Researcher: A loop proline, with a glycine right behind it, marks this site on the bacterial UPF0310 protein Varpa_2087. Our starting design is a 75-residue helical minibinder.

Target: MAQRNWIAVASAEHARRGRDHRPLGFMQVGHGKLGPLKRIAAGDRVAYYSPATVFGGTDKLQSFVSIGIVLPGEPYEFDMGGGFIPWRRDVSYAASHEAPIAPLIEHLAFIETPKQWGYKFRFGMFDVTDADMALIARTMKADLKMLAL

Starting binder: MLSALQQAFRELVAVRDDFTVADAFAIWQYLQALQRGDPAEYERAFDARMEERFGGELSEEFEETLERVKRRLSR

Modelled complex:
Amino acid sequence: MAQRNWIAVASAEHARRGRDHRPLGFMQVGHGKLGPLKRIAAGDRVAYYSPATVFGGTDKLQSFVSIGIVLPGEPYEFDMGGGFIPWRRDVSYAASHEAPIAPLIEHLAFIETPKQWGYKFRFGMFDVTDADMALIARTMKADLKMLAL
Amino acid sequence: MLSALQQAFRELVAVRDDFTVADAFAIWQYLQALQRGDPAEYERAFDARMEERFGGELSEEFEETLERVKRRLSR
């Protein structure tokens, strides 16, 4: 059973909300879209990259914020109020530390052009190799055994 | 909208904070088998795993939740 690896992009506020949610973590992609979530198989790994602390913010957080395993179940709608009903998947997030991307830029295979490294993250969600995910996990000091890395 | 299967899964996984991802997948497979009406093989595997992981010491809340879920999915 081959696990795939996904990088998802969100503000840290949003990624942390999913990471810290109890009793289970969750993920949302592209402001609550269904399509990206359907591409993810149960057991796949996900890591969140956050360019800024809040959506539209001006700080340069530029860090990986969470990392985990997507749990079984289809995407489901969740009513957050105010007419916002995003799609979610349940996630088991590993204990980790947030880590800046800067030291990793020249080592991540998915970054083909280091001087334009930020461009890749405009896609919102994309897959990466096991090697890239393991490097991210190690840098975040995440439990590699939990992640099957 | 959560299906009955996914709702049952989330209820069980939430009862303990020490379920691993592998435990969660075992729960999922057993619940799927209950819903299909052919639980026997997965029930044995599930029971064996719970015994190995917890020594048969599951909380009263988990056992009550499991019984409720089994009735809901077996119908």
């Amino acid at each position: 059973m081959a696990q795939r690896n996904w990088i998802a992009v969100a503000s840290a506020e949003h990624a942390r909300r999913g990471r810290d949610h109890r009793p289970l973590g969750f993920m949302q992609v592209g402001h609550g879209k269904l399509g990206p979530l359907k591409r993810i198989a149960a057991g796949d790994r996900v890591a969140y990259y956050s360019p800024a602390t809040v959506f539209g913010g001006t700080d340069k957080l530029q860090s990986f914020v969470s990392i985990g395993i997507v749990l079984p179940g289809e995407p489901y709608e969740f009513d957050m109020g105010g007419g916002f009903i995003p799609w979610r998947r349940d996630v088991s997030y590993a204990a980790s530390h947030e880590a800046p991307i800067a030291p990793l830029i020249e080592h991540l295979a998915f970054i083909e052009t280091p001087k334009q490294w930020g461009y890749k993250f405009r896609f919102g969600m994309f897959d990466v190799t096991d090697a890239d995910m393991a490097l991210i996990a190690r840098t975040m000091k995440a439990d590699l055994k939990m992640l099957a890395l | 909208m959560l299906s009955a299967l996914q709702q049952a899964f989330r209820e069980l996984v939430a009862v303990r904070d020490d379920f691993t991802v592998a435990d969660a997948f075992a729960i999922w497979q057993y619940l799927q088998a209950l819903q299909r009406g052919d639980p026997a093989e997965y029930e044995r595997a599930f029971d064996a795993r719970m015994e190995e992981r917890f020594g048969g010491e599951l909380s009263e809340e988990f056992e009550e939740t499991l019984e409720r879920v089994k009735r809901r999915l077996s119908r």

How do they meet?

Modeller: The structures and all effects on binding here are computed, not measured. That proline is the target's P72, and the binder's second helix lays F25 and W28 against it, while V21 rests on target I69. From the first helix, Q6 hydrogen-bonds to the backbone of target E74, R10 forms a salt bridge with target D90, and V13 and A14 touch target L24 and P23, respectively.

Researcher: What does L2M/Q29R do?

Modeller: Predicted affinity rises, making this the incumbent, the design to beat. In the binder's opening loop, methionine lies against target Y76, as leucine did. Position 29, in the second helix, makes no lasting contact before or after. Flexible methionine may fit the ring better, but the contacts don't explain the gain.

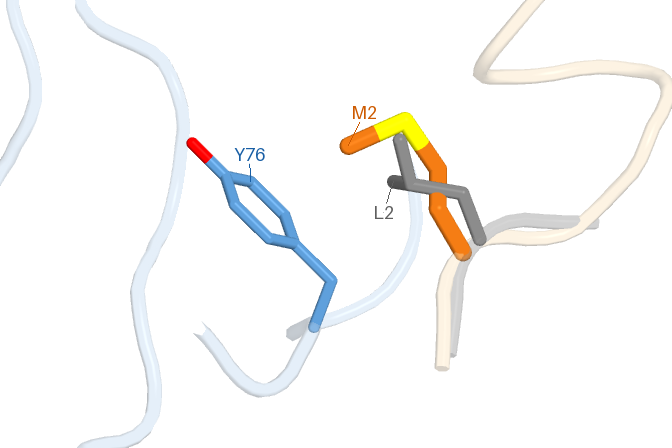
L2M beside target Y76, with the old side chain gray, the new one orange and target residues blue. In every panel, a dashed line is a polar contact in that particular model; the text counts only contacts that most of the models share.

Researcher: And V21E/F25Q, in the second helix?

Modeller: It is predicted to bind far worse, with no reliable pose. Binder V21 covered target I69, and F25 covered target A42, G43 and P72. Putting polar groups on this largely nonpolar surface probably costs too much, though the edits can't be separated.

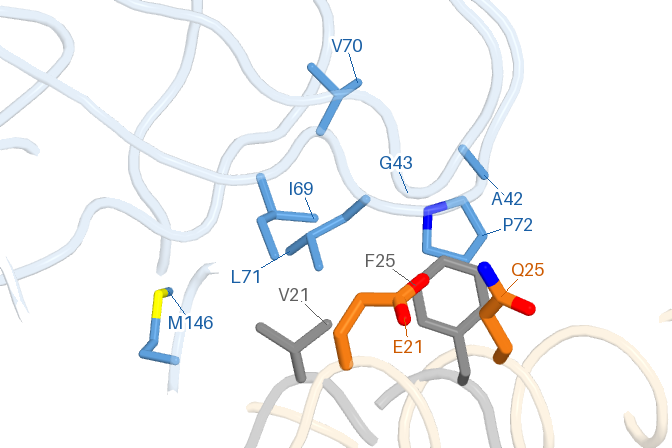
V21E/F25Q with target A42, G43, I69 and P72.

Researcher: What about F9M/A24G?

Modeller: Predicted affinity falls. Methionine, in the first helix, keeps the phenylalanine's contact with target P72, while binder position 24 goes from grazing target L71 to grazing P72. The first helix gains contacts with target E74 and Y76 but loses target L24. Losing the ring could hurt, as could glycine loosening the second helix.

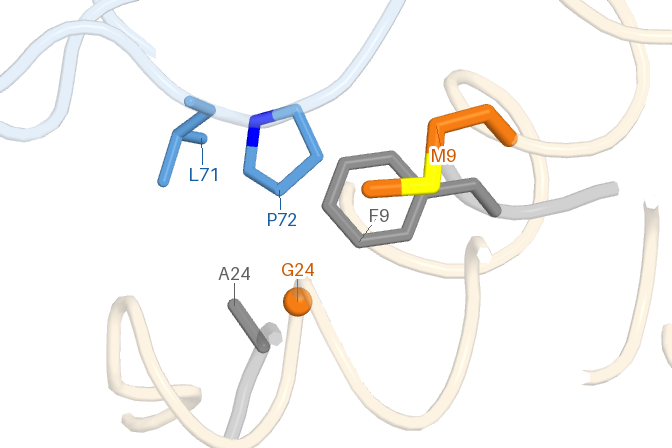
F9M/A24G with target L71 and P72.

Researcher: How does R10K/F25L fare?

Modeller: It is predicted to weaken binding sharply, leaving no trustworthy pose. Binder R10 paired with target D90, and F25 lay across the patch around target P72. Lysine keeps the charge but lacks arginine's broad hydrogen-bonding head, and leucine covers less than phenylalanine. Either or both could be responsible.

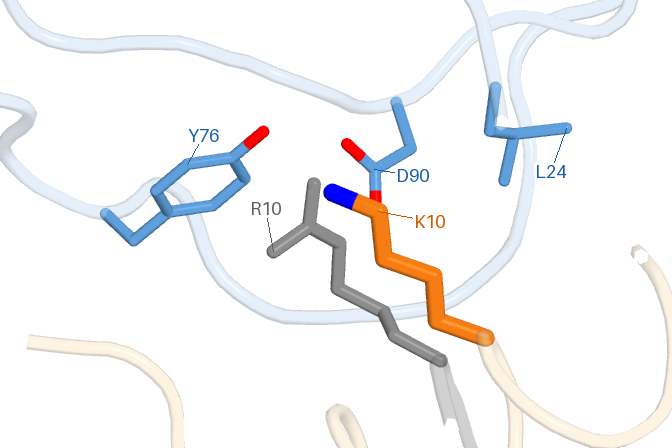
R10K with target L24, Y76 and D90.

Researcher: At the binder's N-terminus, what of M1D/M2K?

Modeller: The variant is predicted to bind worse. Position 1 loses a faint touch on target E77, and lysine at 2 leaves target Y76 and only brushes E74. Binder F9 and R10 pick up contacts, but trading nonpolar packing on the tyrosine for charged residues seems a poor exchange.

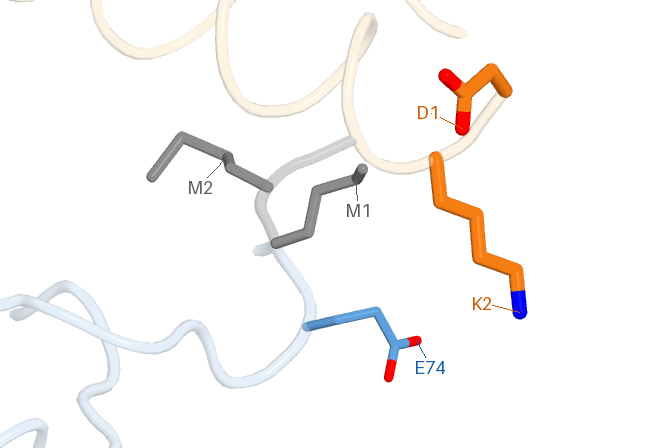
M1D/M2K near target E74, with the old binder laid onto the new pose.

Researcher: And R10N/A14N, in the first helix?

Modeller: Predicted affinity is about level, so the incumbent stays. Asparagine at 10 gives up the salt bridge and only skims target Y76 and D90, while asparagine at 14 still meets target P23. Binder Q6 now hydrogen-bonds to D90, which may compensate.

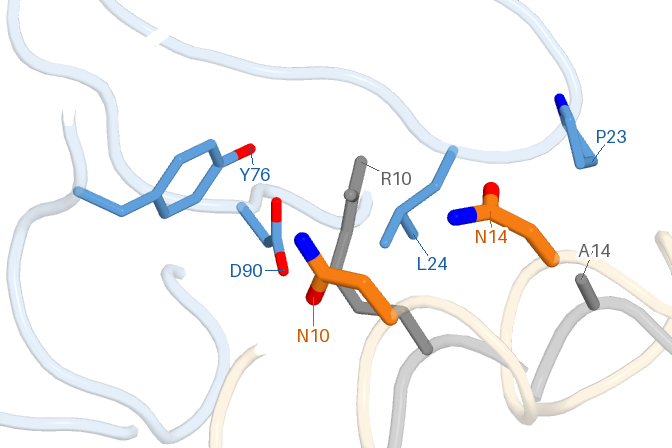
R10N/A14N with target P23, L24, Y76 and D90.

Researcher: What happens with V21P/A24K?

Modeller: This is predicted to strengthen binding and becomes the incumbent. Proline, early in the second helix where its ring is easily tolerated, keeps target I69 and adds S92. Where alanine hardly reached target L71, lysine lies along it and hydrogen-bonds to S92, a good use of a greasy stem with a polar tip. Binder F9 and F25 also settle onto L71.

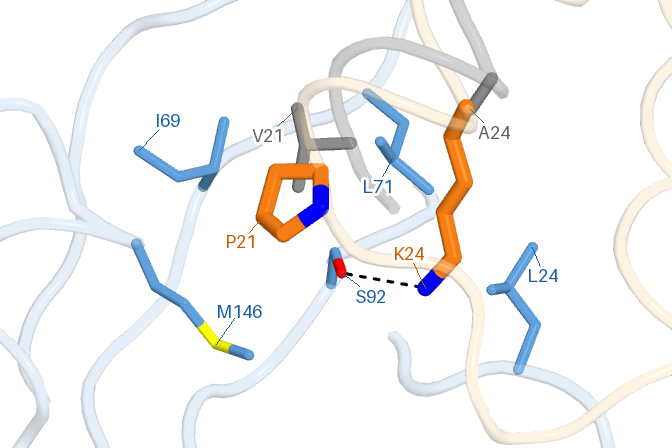
V21P/A24K with target I69, L71 and S92.

Researcher: How about M1P/P21V?

Modeller: Predicted binding is essentially unchanged, and neither edit is kept. Binder position 1 stays off the target. Valine holds target I69 and swaps S92 for M146, while binder F25 slips off target G43 and L71. Since valine serves here, K24 may have supplied much of the previous gain.

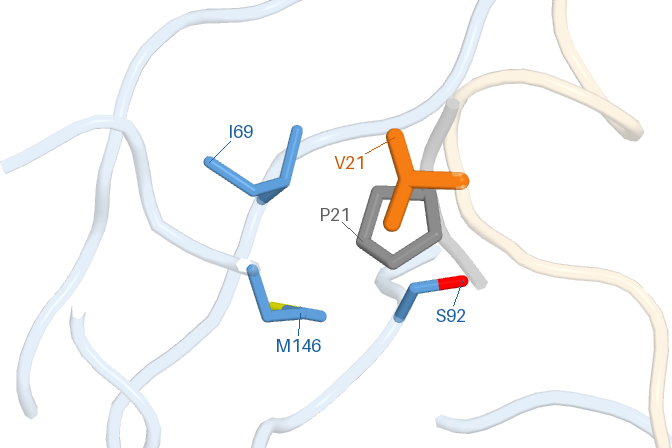
P21V with target I69, S92 and M146.

Researcher: What does K24L/W28Y give?

Modeller: Predicted affinity falls. Leucine still touches target L71 but cannot hydrogen-bond to S92. Tyrosine covers target P72 and G73 as tryptophan did, with a smaller ring. Binder Q6 also loses its bond to target E74, and F9 leaves L71. The missing hydrogen bonds are a plausible cause, though neither edit is isolated.

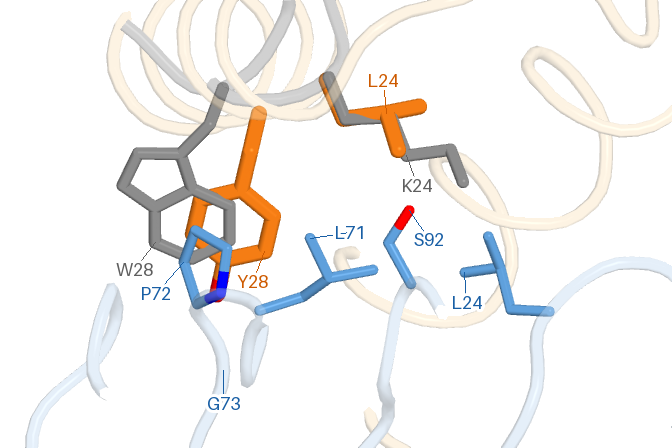
K24L/W28Y with target L71, P72, G73 and S92.

Researcher: And P21A/F25L?

Modeller: It is predicted to bind about as well, and the incumbent stands. Alanine retains target I69 but not S92. Leucine keeps P72 and lets go of target A42, G43 and L71, while binder K24 gains target L24. So leucine can serve at 25. That casts suspicion on R10K in the earlier pair, although that binder lacked K24.

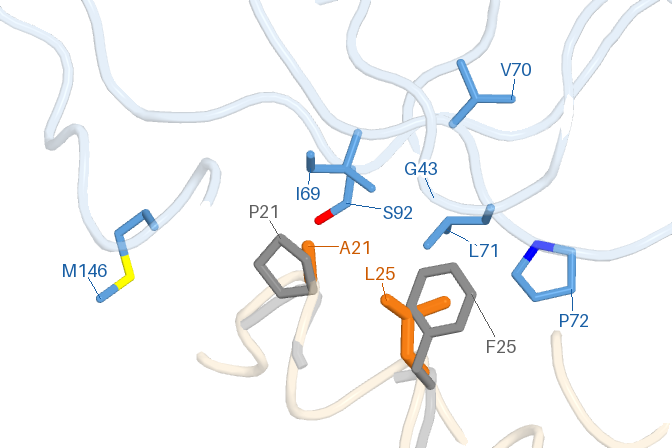
P21A/F25L with target G43, I69, L71, P72 and S92.

Researcher: What about M1P/Y42A?

Modeller: Predicted affinity rises, and both edits carry forward. Neither binder position, at the N-terminus or in the third helix, holds on to the target before or after. The contacts offer no explanation, and an effect on the binder's own fold is only a guess.

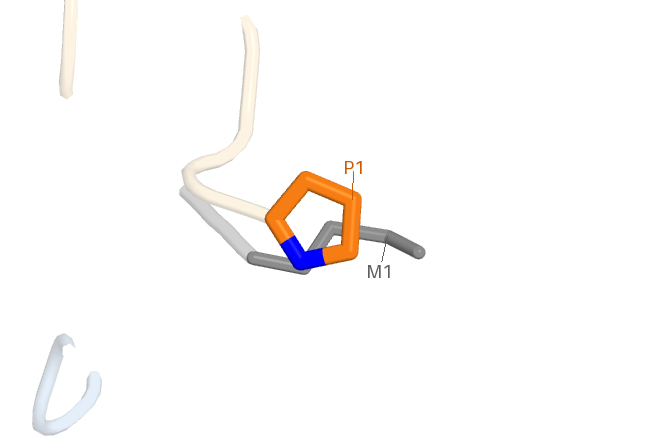
M1P, with no target residue close enough to draw.

Researcher: How does T20V/P21V do?

Modeller: It is predicted to weaken binding. Binder T20, in the loop before the second helix, loses its light touch on target M146. Valine at 21 keeps target I69 and M146 but drops S92. Because P21V was tolerated earlier, I suspect T20V: threonine can cap the start of a helix, and valine cannot.

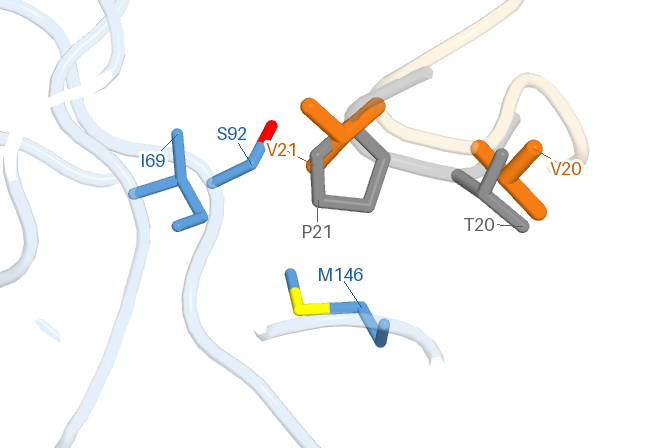
T20V/P21V with target I69, S92 and M146.

Researcher: And P21E/K24R?

Modeller: Predicted affinity drops steeply. Arginine preserves the contact with target L71 and the bond to S92, and adds target L24, though binder F9 leaves L71. Glutamate loses S92 and sits against target I69 and M146. A charge on those nonpolar side chains is the likelier problem, consistent with V21E/F25Q.

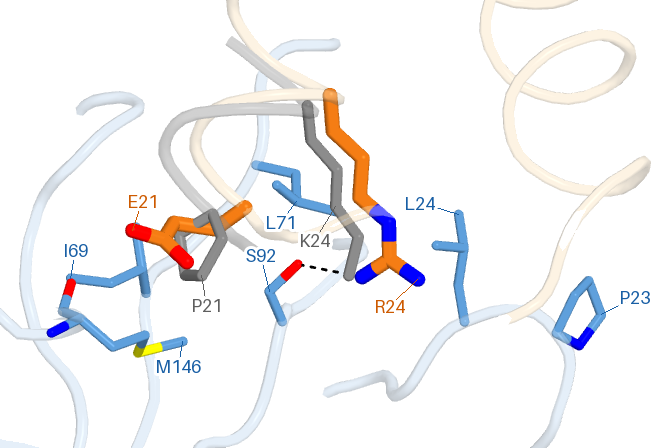
P21E/K24R with target L24, I69, L71, S92 and M146.

Researcher: What comes of F19L/E63R?

Modeller: The variant is predicted to bind better and takes over as incumbent. Binder position 19 is in a loop and 63 is in the fourth helix. Neither has a persistent target contact in either form, so the interface doesn't account for the gain.

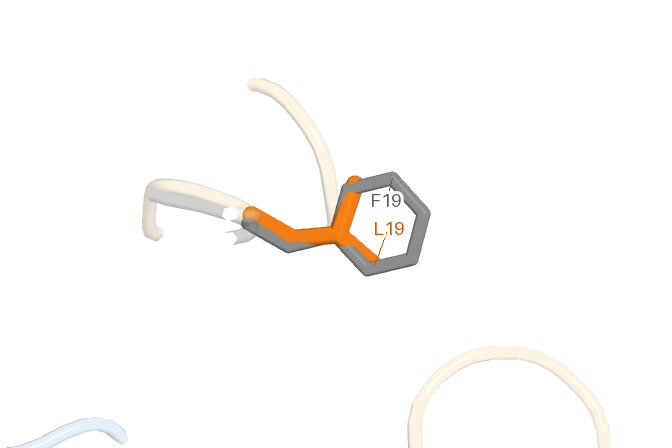
F19L, with no target residue near enough to show.

Researcher: What about P21V/W28V?

Modeller: It is predicted to bind much worse. Valine at 21 again gives up target S92. Valine at 28 touches target P72 but no longer G73, which binder Q6 also leaves, while F9 gains target L24. Given valine's earlier showing at 21, losing tryptophan probably dominates: a broad ring can lie flat on a glycine's exposed backbone.

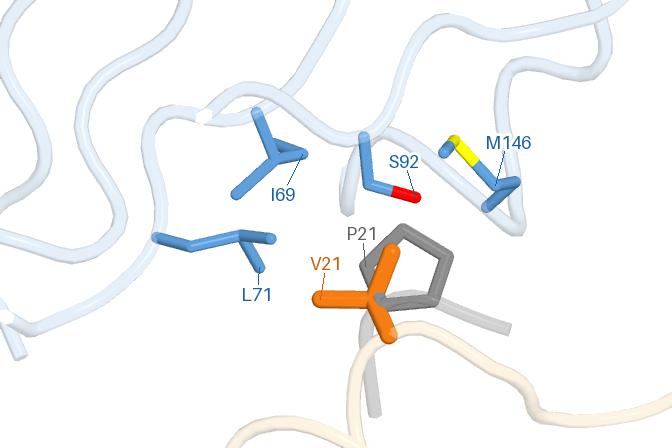
P21V with target I69, L71, S92 and M146.

Researcher: And M2F/R10E?

Modeller: Predicted affinity falls heavily, and no dependable pose remains. Binder M2 rested on target Y76, while R10 hydrogen-bonded to Y76 and paired with D90. Glutamate would face that aspartate with a like charge, so repulsion is a reasonable inference, though the bulkier phenylalanine may contribute.

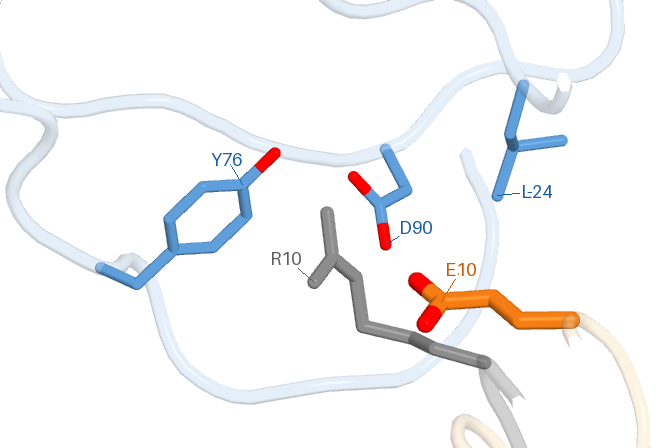
R10E with target L24, Y76 and D90.

Researcher: Which design is best overall?

Modeller: The incumbent carrying M1P/L2M/F19L/V21P/A24K/Q29R/Y42A/E63R. It is predicted to bind far better than the start, with a confidently modelled interface.

Final binder: PMSALQQAFRELVAVRDDLTPADKFAIWRYLQALQRGDPAEAERAFDARMEERFGGELSEEFRETLERVKRRLSR

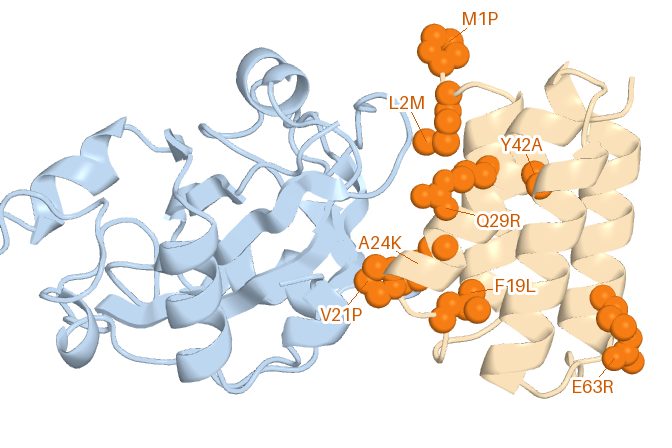
The whole final complex, with the target pale blue, the binder pale orange and side chains that differ from the start as orange spheres.

Researcher: So what does this target want from a binder?

Modeller: The predictions favor nonpolar cover over target L71, P72 and G73, supplied by binder F9, F25 and W28. They prefer a large ring at 28, while 25 can accept leucine. Binder position 21 suits a small nonpolar residue against target I69, and 24 a long side chain that crosses L71 and hydrogen-bonds to S92, as lysine does.

Around that core, they favor binder M2 on target Y76, Q6 on the backbone of target E74, and a hydrogen-bonding partner for target D90, usually R10. Binder T20 seems worth keeping too.

They disfavor glutamate at binder positions 10 or 21, lysine at 2 or 10, glutamine at 25 and a small residue at 28. Every variant paired its edits, so each single-position preference remains an inference.